# Working through a nanobody interface on a YceI-like protein

An arginine stands out from one strand of this site, offering a binder both a positive charge and a stretch of backbone for hydrogen bonding. Around it, small and hydrophobic residues share the strands with several glutamates. The target is a lipid/polyisoprenoid-binding YceI-like domain-containing protein from Myxococcota, possibly just one domain of it.

Target sequence: MRGFEFCETMAGSFHLVDSPSDERPMSFTIRARSRGLLDFLRKPEVEIEGEIDAEGFADHRYLSGRLGLDVVRTGTLPYSFEFTANDGRRCAFAGRKTVRPGDLMTSMTVLPGVLVGDGGALIGEALLRFDLRSDLLRFLRSFRATR

Starting binder, a 126-residue nanobody: QVQLVETGGGLVQPGGSLRLSCTASGFTISDYFMRWVRQAPGKGLEWLSGISAGDGTTTYADSVKGRFTISRDNAKNTLYLQMNSLQPDDTAVYFCAAIFVIGTLGSDFPDFIDYWGQGTQVTVSS

Structure prediction before any mutation:
């Protein structure tokens, strides 16, 4: 069973809805892995795992989830993952890049999202970016075939 | 069709008060997180106040705490922002917004949709 993997880092800021003036640094680094090329052609989606850093809320926390890559059909790149916050709460991040063919560089690098808790409660809002200057080479070199 | 319409903006003297209204159609406002955001001339968006789904817990930015009050009338499906002690710095376009969180923990691809009204102008000037 053959597939592929890659790594991606997104960085920006978030705020909790309880403290909306308090924008704090946030980033995540993920390893994305297909189940196999045949499965990917049927459903363009990869599993992700890695680490989230949302300063003071979730510091160096394991994340796991999925990333949708069906850009042609949907026009979007949805990110969905779960993690445990510093206080022990289970949380999720949900965000998506909205891809515009006339502006691929901007639309594929900006990731707005939300932090959600139990029952779908909104905990926070986030805006993340892929830093082309510092991260593009690392991203491109991260692609590998898997077995 | 989801729609948010802000009203109640206008010209007011410093120290005055205004109440903004946001009437929602296509959804029930008590089921979603609702918020007020403003944009002053030449500036970015500033998050002001929010009210949570269900229990109606309210939050405020430090810049408006004690002067502004968010509330909702579920029978009229309308969100309010009572603004007191207005100063020229409060001059902005004020927007009502709703965040629809789709899915819960453990769901396949939880998501969100962010709906905004067109905004209402508030001008504080002598």
């Amino acid at each position: 069973m053959r597939g592929f993997e890659f790594c991606e880092t997104m960085a920006g800021s978030f705020h909790l809805v309880d403290s909306p003036s308090d924008e704090r640094p946030m980033s995540f680094t993920i390893r994305a892995r297909s189940r196999g090329l045949l499965d990917f052609l049927r459903k363009p989606e990869v599993e992700i795992e890695g680490e989230i850093d949302a300063e003071g809320f979730a510091d160096h926390r394991y994340l796991s989830g999925r990333l949708g890559l069906d850009v042609v059909r949907t026009g979007t790149l949805p990110y969905s993952f779960e993690f445990t916050a510093n206080d022990g709460r289970r949380c999720a991040f949900a965000g998506r890049k909205t891809v515009r063919p006339g502006d691929l560089m901007t639309s594929m690098t900006v990731l707005p999202g939300v932090l959600v808790g139990d029952g779908g409660a909104l905990i926070g809002e986030a805006l993340l970016r892929f830093d082309l200057r510092s991260d593009l080479l690392r991203f491109l070199r991260s692609f590998r075939a898997t077995r | 069709q989801v729609q948010l319409v802000e009203t109640g903006g206008g010209l007011v003297q410093p120290g005055g008060s205004l109440r903004l209204s946001c009437t929602a159609s296509g959804f029930t406002i008590s089921d979603y997180f609702m918020r007020w955001v403003r944009q002053a001339p030449g500036k970015g968006l500033e998050w002001l106040s929010g009210i949570s789904a269900g229990d109606g817990t309210t939050t405020y930015a430090d810049s408006v705490k004690g002067r502004f009050t968010i509330s909702r009338d579920n029978a009229k499906n309308t969100l309010y922002l009572q603004m007191n002690s207005l100063q020229p710095d409060d001059t902005a376009v004020y927007f009502c917004a709703a965040i629809f969180v789709i899915g819960t923990l453990g769901s396949d691809f939880p998501d969100f949709i962010d709906y905004w009204g067109q905004g209402t102008q508030v001008t504080v000037s002598s």

Every structure and binding outcome here is predicted, and none is measured. Numbering runs sequentially along each chain, without an antibody scheme.

The binder's third complementarity-determining loop, CDR3, lies across the target's strands and meets that arginine, Arg96. CDR1, CDR2 and the framework reach target Glu125 and the loop around Val17. Each step modifies the incumbent, the best design so far.

## Step 1: G103Y

Binder Gly103, in CDR3, only grazes target Gly120. The G103Y variant is predicted to engage the target far less strongly than the incumbent and is dropped. No reliable bound pose emerges. Glycine may permit a tight bend that tyrosine cannot, though the contacts do not settle this.

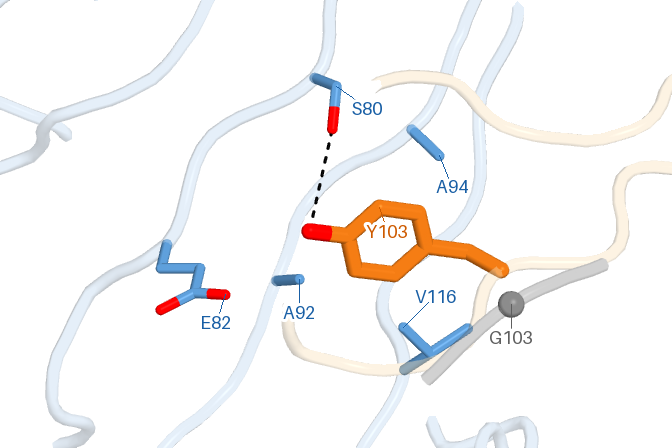
G103Y near target Ser80, Glu82 and Val116, with the old residue gray, the new side chain orange and target residues blue. These views use one predicted model apiece and draw its polar contacts as dashes; the discussion ignores those that don't recur across predictions.

## Step 2: L105V and F112L

In CDR3, Leu105 rests against target Glu82, Arg90, Cys91, Ala92, Gly117 and Asp118. Binder Phe112 covers target Ala94, Pro112, Gly113 and Val114. After both replacements, the binder is expected to bind far more loosely, so neither is kept. Its placement becomes uncertain. Both side chains shrink and probably leave gaps, but this step cannot separate their effects.

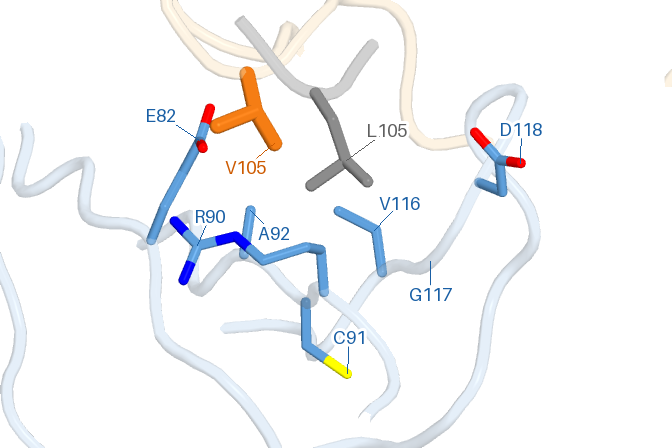
L105V, overlaid on the earlier pose, beside target Glu82, Arg90, Cys91 and Ala92.

## Step 3: V101Y

Binder Val101, in CDR3, sits against target Val116, Gly120 and Leu122. Introduced here, V101Y is a predicted setback for binding, and valine stays. The variant has no dependable pose. A long aromatic side chain with a polar tip may fit this hydrophobic patch poorly.

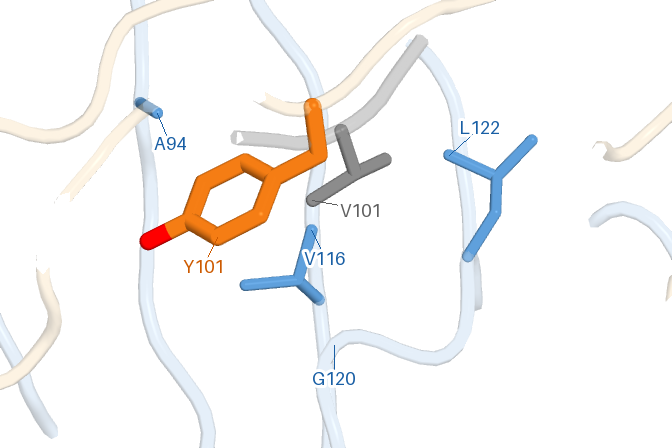
V101Y, overlaid on the earlier pose, with target Val116, Gly120 and Leu122.

## Step 4: F112L

Now F112L is made alone, removing the binder's ring from target Ala94, Pro112, Gly113 and Val114. The computed outcome is a large decline, and the incumbent stands. The complex cannot be modelled with confidence. A flat ring probably covers these small residues better than branched leucine. This replacement could account for step 2 by itself, leaving the effect of L105V unknown.

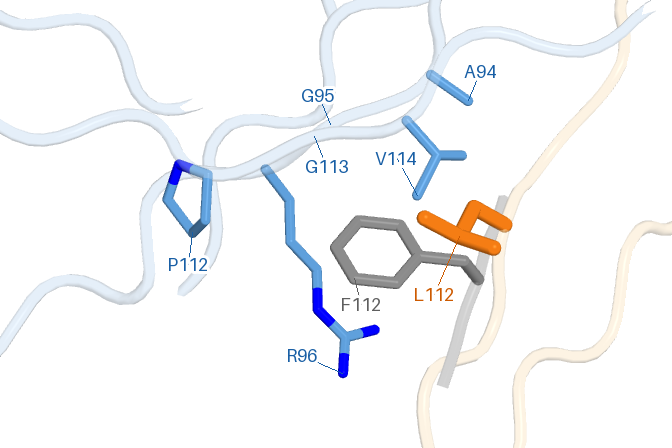
F112L beside target Ala94, Arg96, Gly113 and Val114.

## Step 5: R35Y

Binder Arg35, in CDR1, forms a salt bridge with target Glu125. The predicted effect of R35Y is strongly unfavorable, so arginine remains. No convincing pose is found. Tyrosine cannot supply a positive charge, and losing that pairing is the likely cost.

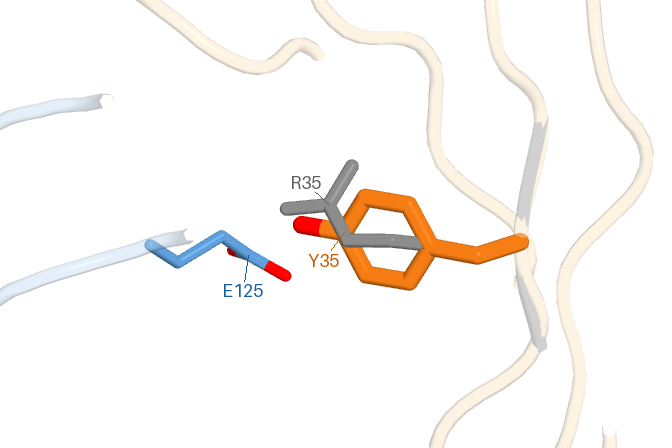
R35Y, overlaid on the earlier pose, near target Glu125.

## Step 6: G106R

Binder Gly106, in CDR3, makes a backbone hydrogen bond to target Glu82. The G106R variant is modelled as engaging less strongly than the incumbent and is set aside. Its position on the target is unresolved. Arginine near a glutamate looks attractive, but the existing bond may depend on glycine's small size and flexibility.

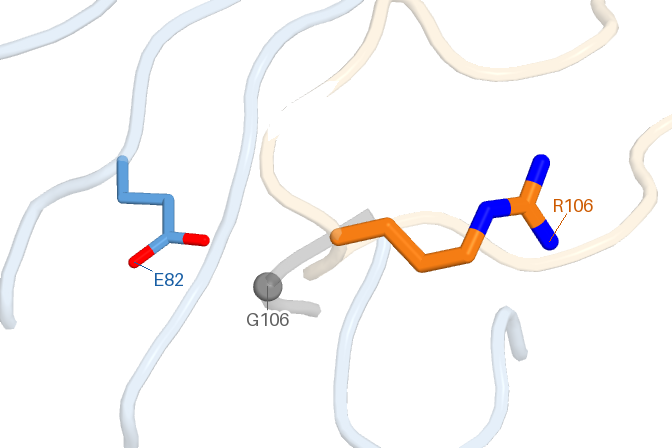
G106R beside target Glu82.

## Step 7: V101I

Binder Val101, which touches target Val116, Gly120 and Leu122, becomes isoleucine. After V101I, the binder is predicted to bind tighter, and it becomes the incumbent.

Ile101 contacts target Val116 and Gly120, while binder Pro110 eases away from target Ser80. No new partner explains the gain. Set beside V101Y, the result suggests that the patch accepts a little more aliphatic bulk but not a tyrosine ring.

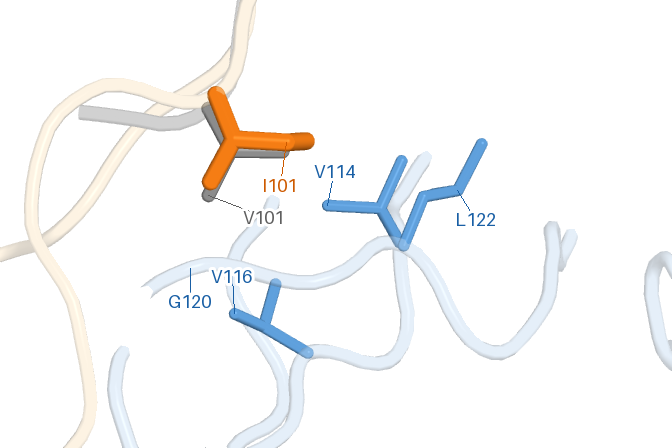
V101I among target Val114, Val116, Gly120 and Leu122.

## Step 8: P110I

Binder Pro110, in CDR3, now only brushes target Ser80 and Ala94. Introduced into this binder, P110I is a large predicted improvement and is carried forward.

Ile110 makes a backbone hydrogen bond to target Ser80 and leans on Ala94. Proline has no backbone amide hydrogen, so replacing it frees a donor, a plausible source of the gain. Elsewhere, binder Trp47 and Phe109 pick up target His15 and Tyr79 respectively, while binder Thr104 and Leu105 let go of target Gly119 and Asp118.

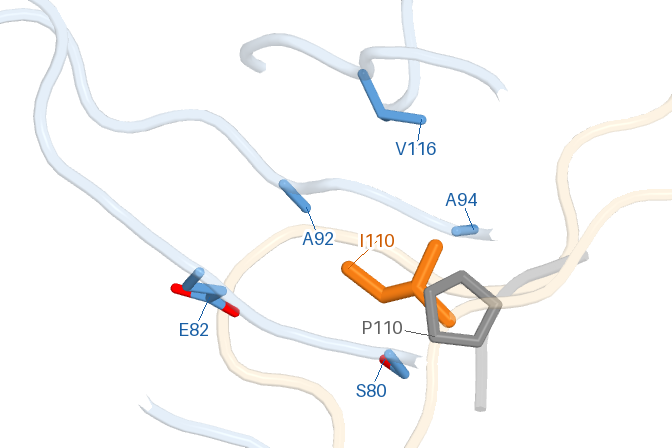
P110I with target Ser80, Glu82 and Ala94.

## Step 9: F109S and I110E

In CDR3, Phe109 lies against target Arg66, Pro78, Tyr79 and Ser80, and binder Ile110 meets target Ser80 and Ala94. They become serine and glutamate. The modelled outcome is a steep decline, and both are discarded. No trustworthy pose remains. Losing the ring or placing a negative charge near target Glu82 could each be responsible.

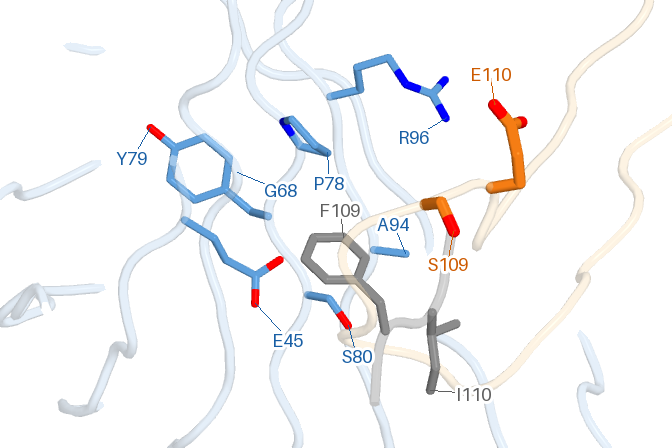
F109S and I110E, overlaid on the earlier pose, with target Pro78, Tyr79, Ser80 and Ala94.

## Step 10: S30I

Binder Ser30, in CDR1, has no consistent contact with the target. The predicted effect of S30I is roughly null, and the incumbent is retained. Isoleucine finds no steady partner either, presumably because this position lies outside the interface.

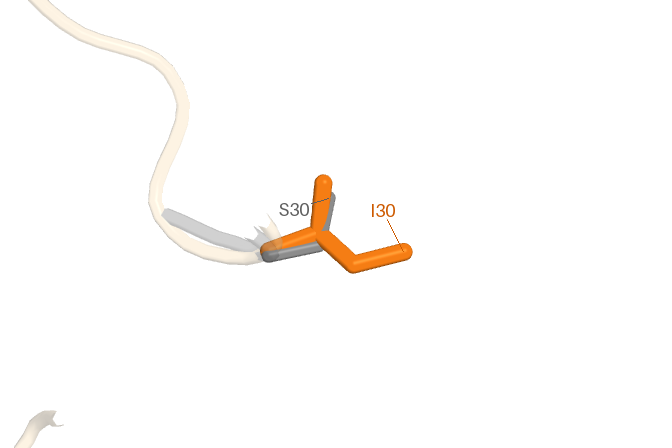
S30I, with no target residue near enough to draw.

## Step 11: R35K and F100R

Binder Arg35 touches target Glu125 and pairs with its charge, whereas Phe100, in CDR3, makes no lasting target contact. The double variant is predicted to engage more strongly than the incumbent and takes its place.

Lys35 preserves the salt bridge, and Arg100 has no regular partner on the target. Binder Asp114 gains a salt bridge to target Arg96. Binder Ile101 takes over target Val114 from binder Ile99, which also leaves target Glu125. CDR3 may have resettled, but neither replacement can be credited alone.

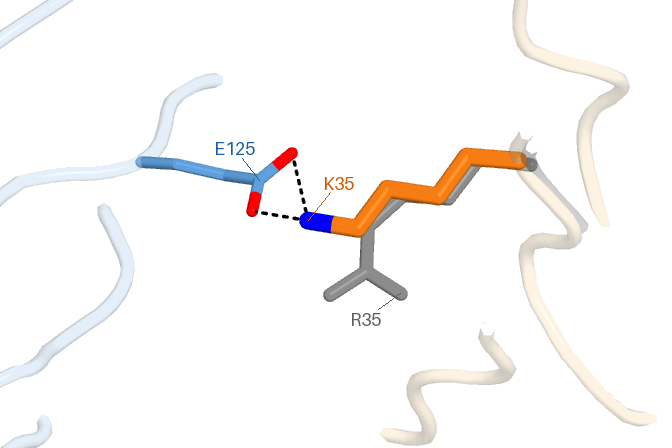
R35K beside target Glu125.

## Step 12: L105E

Binder Leu105 nestles among target Glu82, Arg90, Cys91, Ala92 and Gly117. After L105E, the binder is expected to bind far more loosely, so leucine stays.

Glu105 holds no steady contact. Binder Gly106 also loses its bond to target Glu82, and binder Phe109 leaves target Tyr79. Despite target Arg90, this patch seems to prefer a hydrophobic group, and Glu82 may repel the carboxylate.

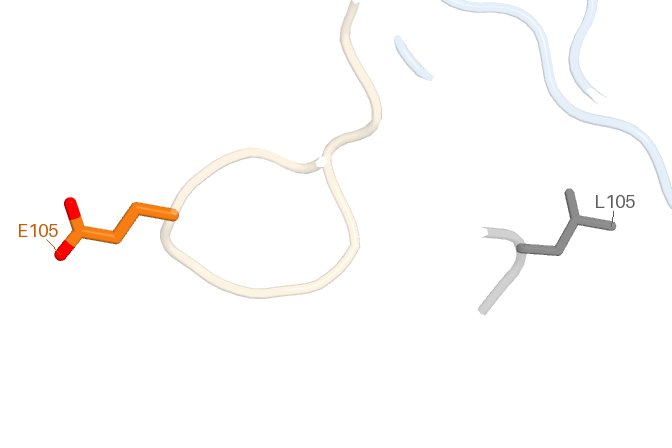
L105E, with the old binder overlaid on the new pose and no target residue within drawing range.

## Step 13: F109W

Binder Phe109 spans target Glu45, Arg66, Pro78, Tyr79 and Ser80. Introduced here, F109W is about neutral for predicted binding and is not adopted.

Trp109 reaches target Leu67 and Gly68 but gives up Tyr79. Binder Asp108 gains a salt bridge and a backbone hydrogen bond to target Arg66. Either ring appears to serve, and added contacts need not improve a prediction.

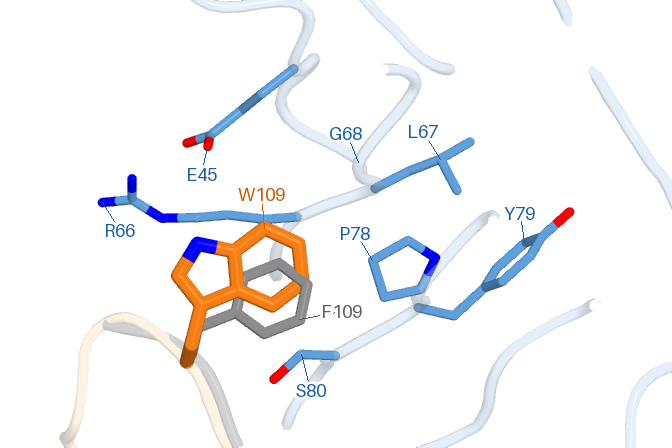
F109W against target Glu45, Arg66, Leu67, Gly68 and Pro78.

## Step 14: K35S

Binder Lys35, salt-bridged to target Glu125, is changed to serine. The computed outcome is a large decline, and lysine is kept. The variant cannot be placed reliably. Since both small serine and large tyrosine fare badly here, the missing positive charge is the likeliest common cause.

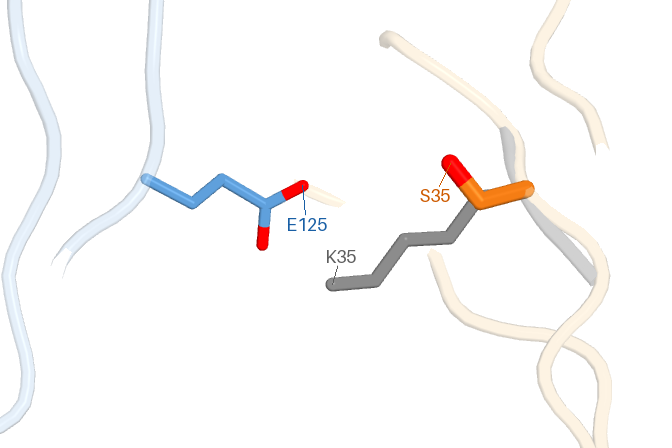
K35S, overlaid on the earlier pose, near target Glu125.

## Step 15: G103L and I110N

Binder Gly103 skims target Gly120, and binder Ile110 bonds through its backbone to target Ser80. The predicted effect of replacing both is strongly unfavorable, leaving the incumbent in place.

Asn110 retains the bond and Leu103 finds no stable contact, while binder Leu105 loses target Glu82, Arg90 and Cys91. Distortion of the loop at position 103 would agree with step 1, but the polar asparagine may contribute too.

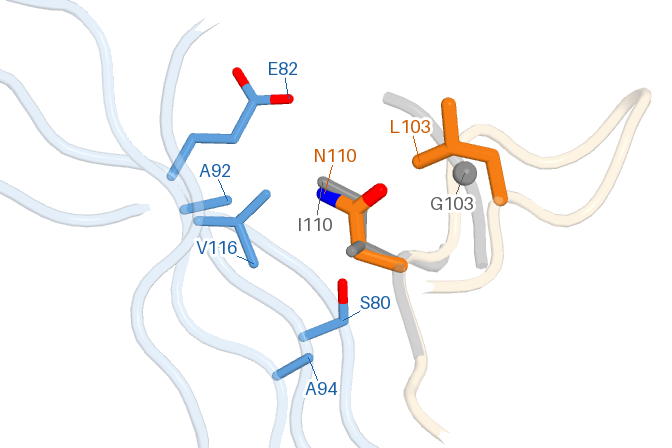
G103L and I110N with target Ser80, Glu82, Ala92 and Ala94.

## Step 16: F33I

Binder Phe33, in CDR1, bridges target Val17 and Leu122. The F33I variant is predicted to engage far less strongly than the incumbent and is dropped.

Ile33 reaches only Leu122. Hydrogen bonds also vanish between binder Trp47 and target Glu125, and between binder Thr59 and the backbone of target Val17. The ring probably helps seat this whole side of the interface.

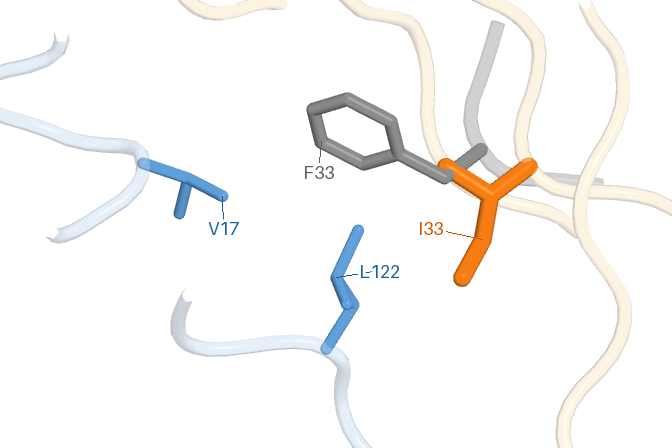
F33I with target Val17 and Leu122.

## Step 17: D111W

Binder Asp111, in CDR3, forms a salt bridge with target Arg96. After D111W, the binder is expected to bind about as before, and the incumbent stays. Trp111 loses the bridge and merely grazes target Ala94. Binder Asp114, which also pairs with Arg96 in the incumbent, may cushion the loss.

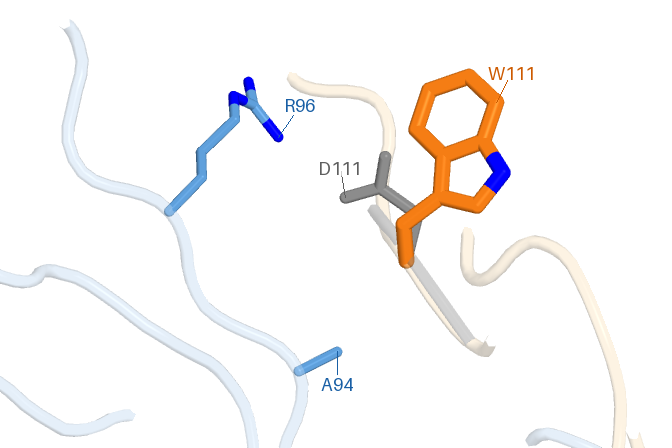
D111W near target Ala94 and Arg96.

## The resulting design

The best design carries V101I, P110I, R35K and F100R. Its predicted binding is far better than the starting design's, and its interface is modelled with confidence.

Final sequence: QVQLVETGGGLVQPGGSLRLSCTASGFTISDYFMKWVRQAPGKGLEWLSGISAGDGTTTYADSVKGRFTISRDNAKNTLYLQMNSLQPDDTAVYFCAAIRIIGTLGSDFIDFIDYWGQGTQVTVSS

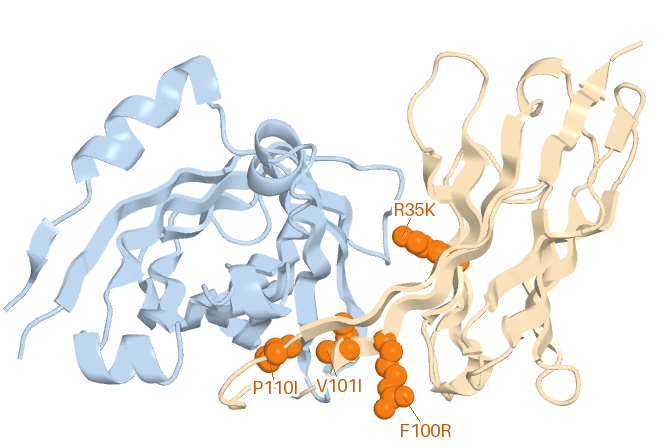
The whole final complex, with the target pale blue, the binder pale orange and side chains changed from the start as orange spheres.

## What this target wants from a binder

The predictions favor aromatic rings at binder position 33, across target Val17 and Leu122, and at binder position 112, over target Ala94, Gly113 and Val114. Binder position 109 accepts phenylalanine or tryptophan. Aliphatic side chains suit the other main CDR3 contacts: isoleucine at 101, leucine at 105 and isoleucine at 110, where the backbone should be free to bond to target Ser80. Binder position 35 calls for lysine or arginine opposite target Glu125, while positions 30 and 111 tolerate the replacements tried.

The same predictions argue against giving binder Gly103 or Gly106 bulky side chains, placing tyrosine at 101 or glutamate at 105, and restoring proline at 110. They weigh heavily against removing the positive charge at 35 or trading the rings at 33 and 112 for branched aliphatic side chains.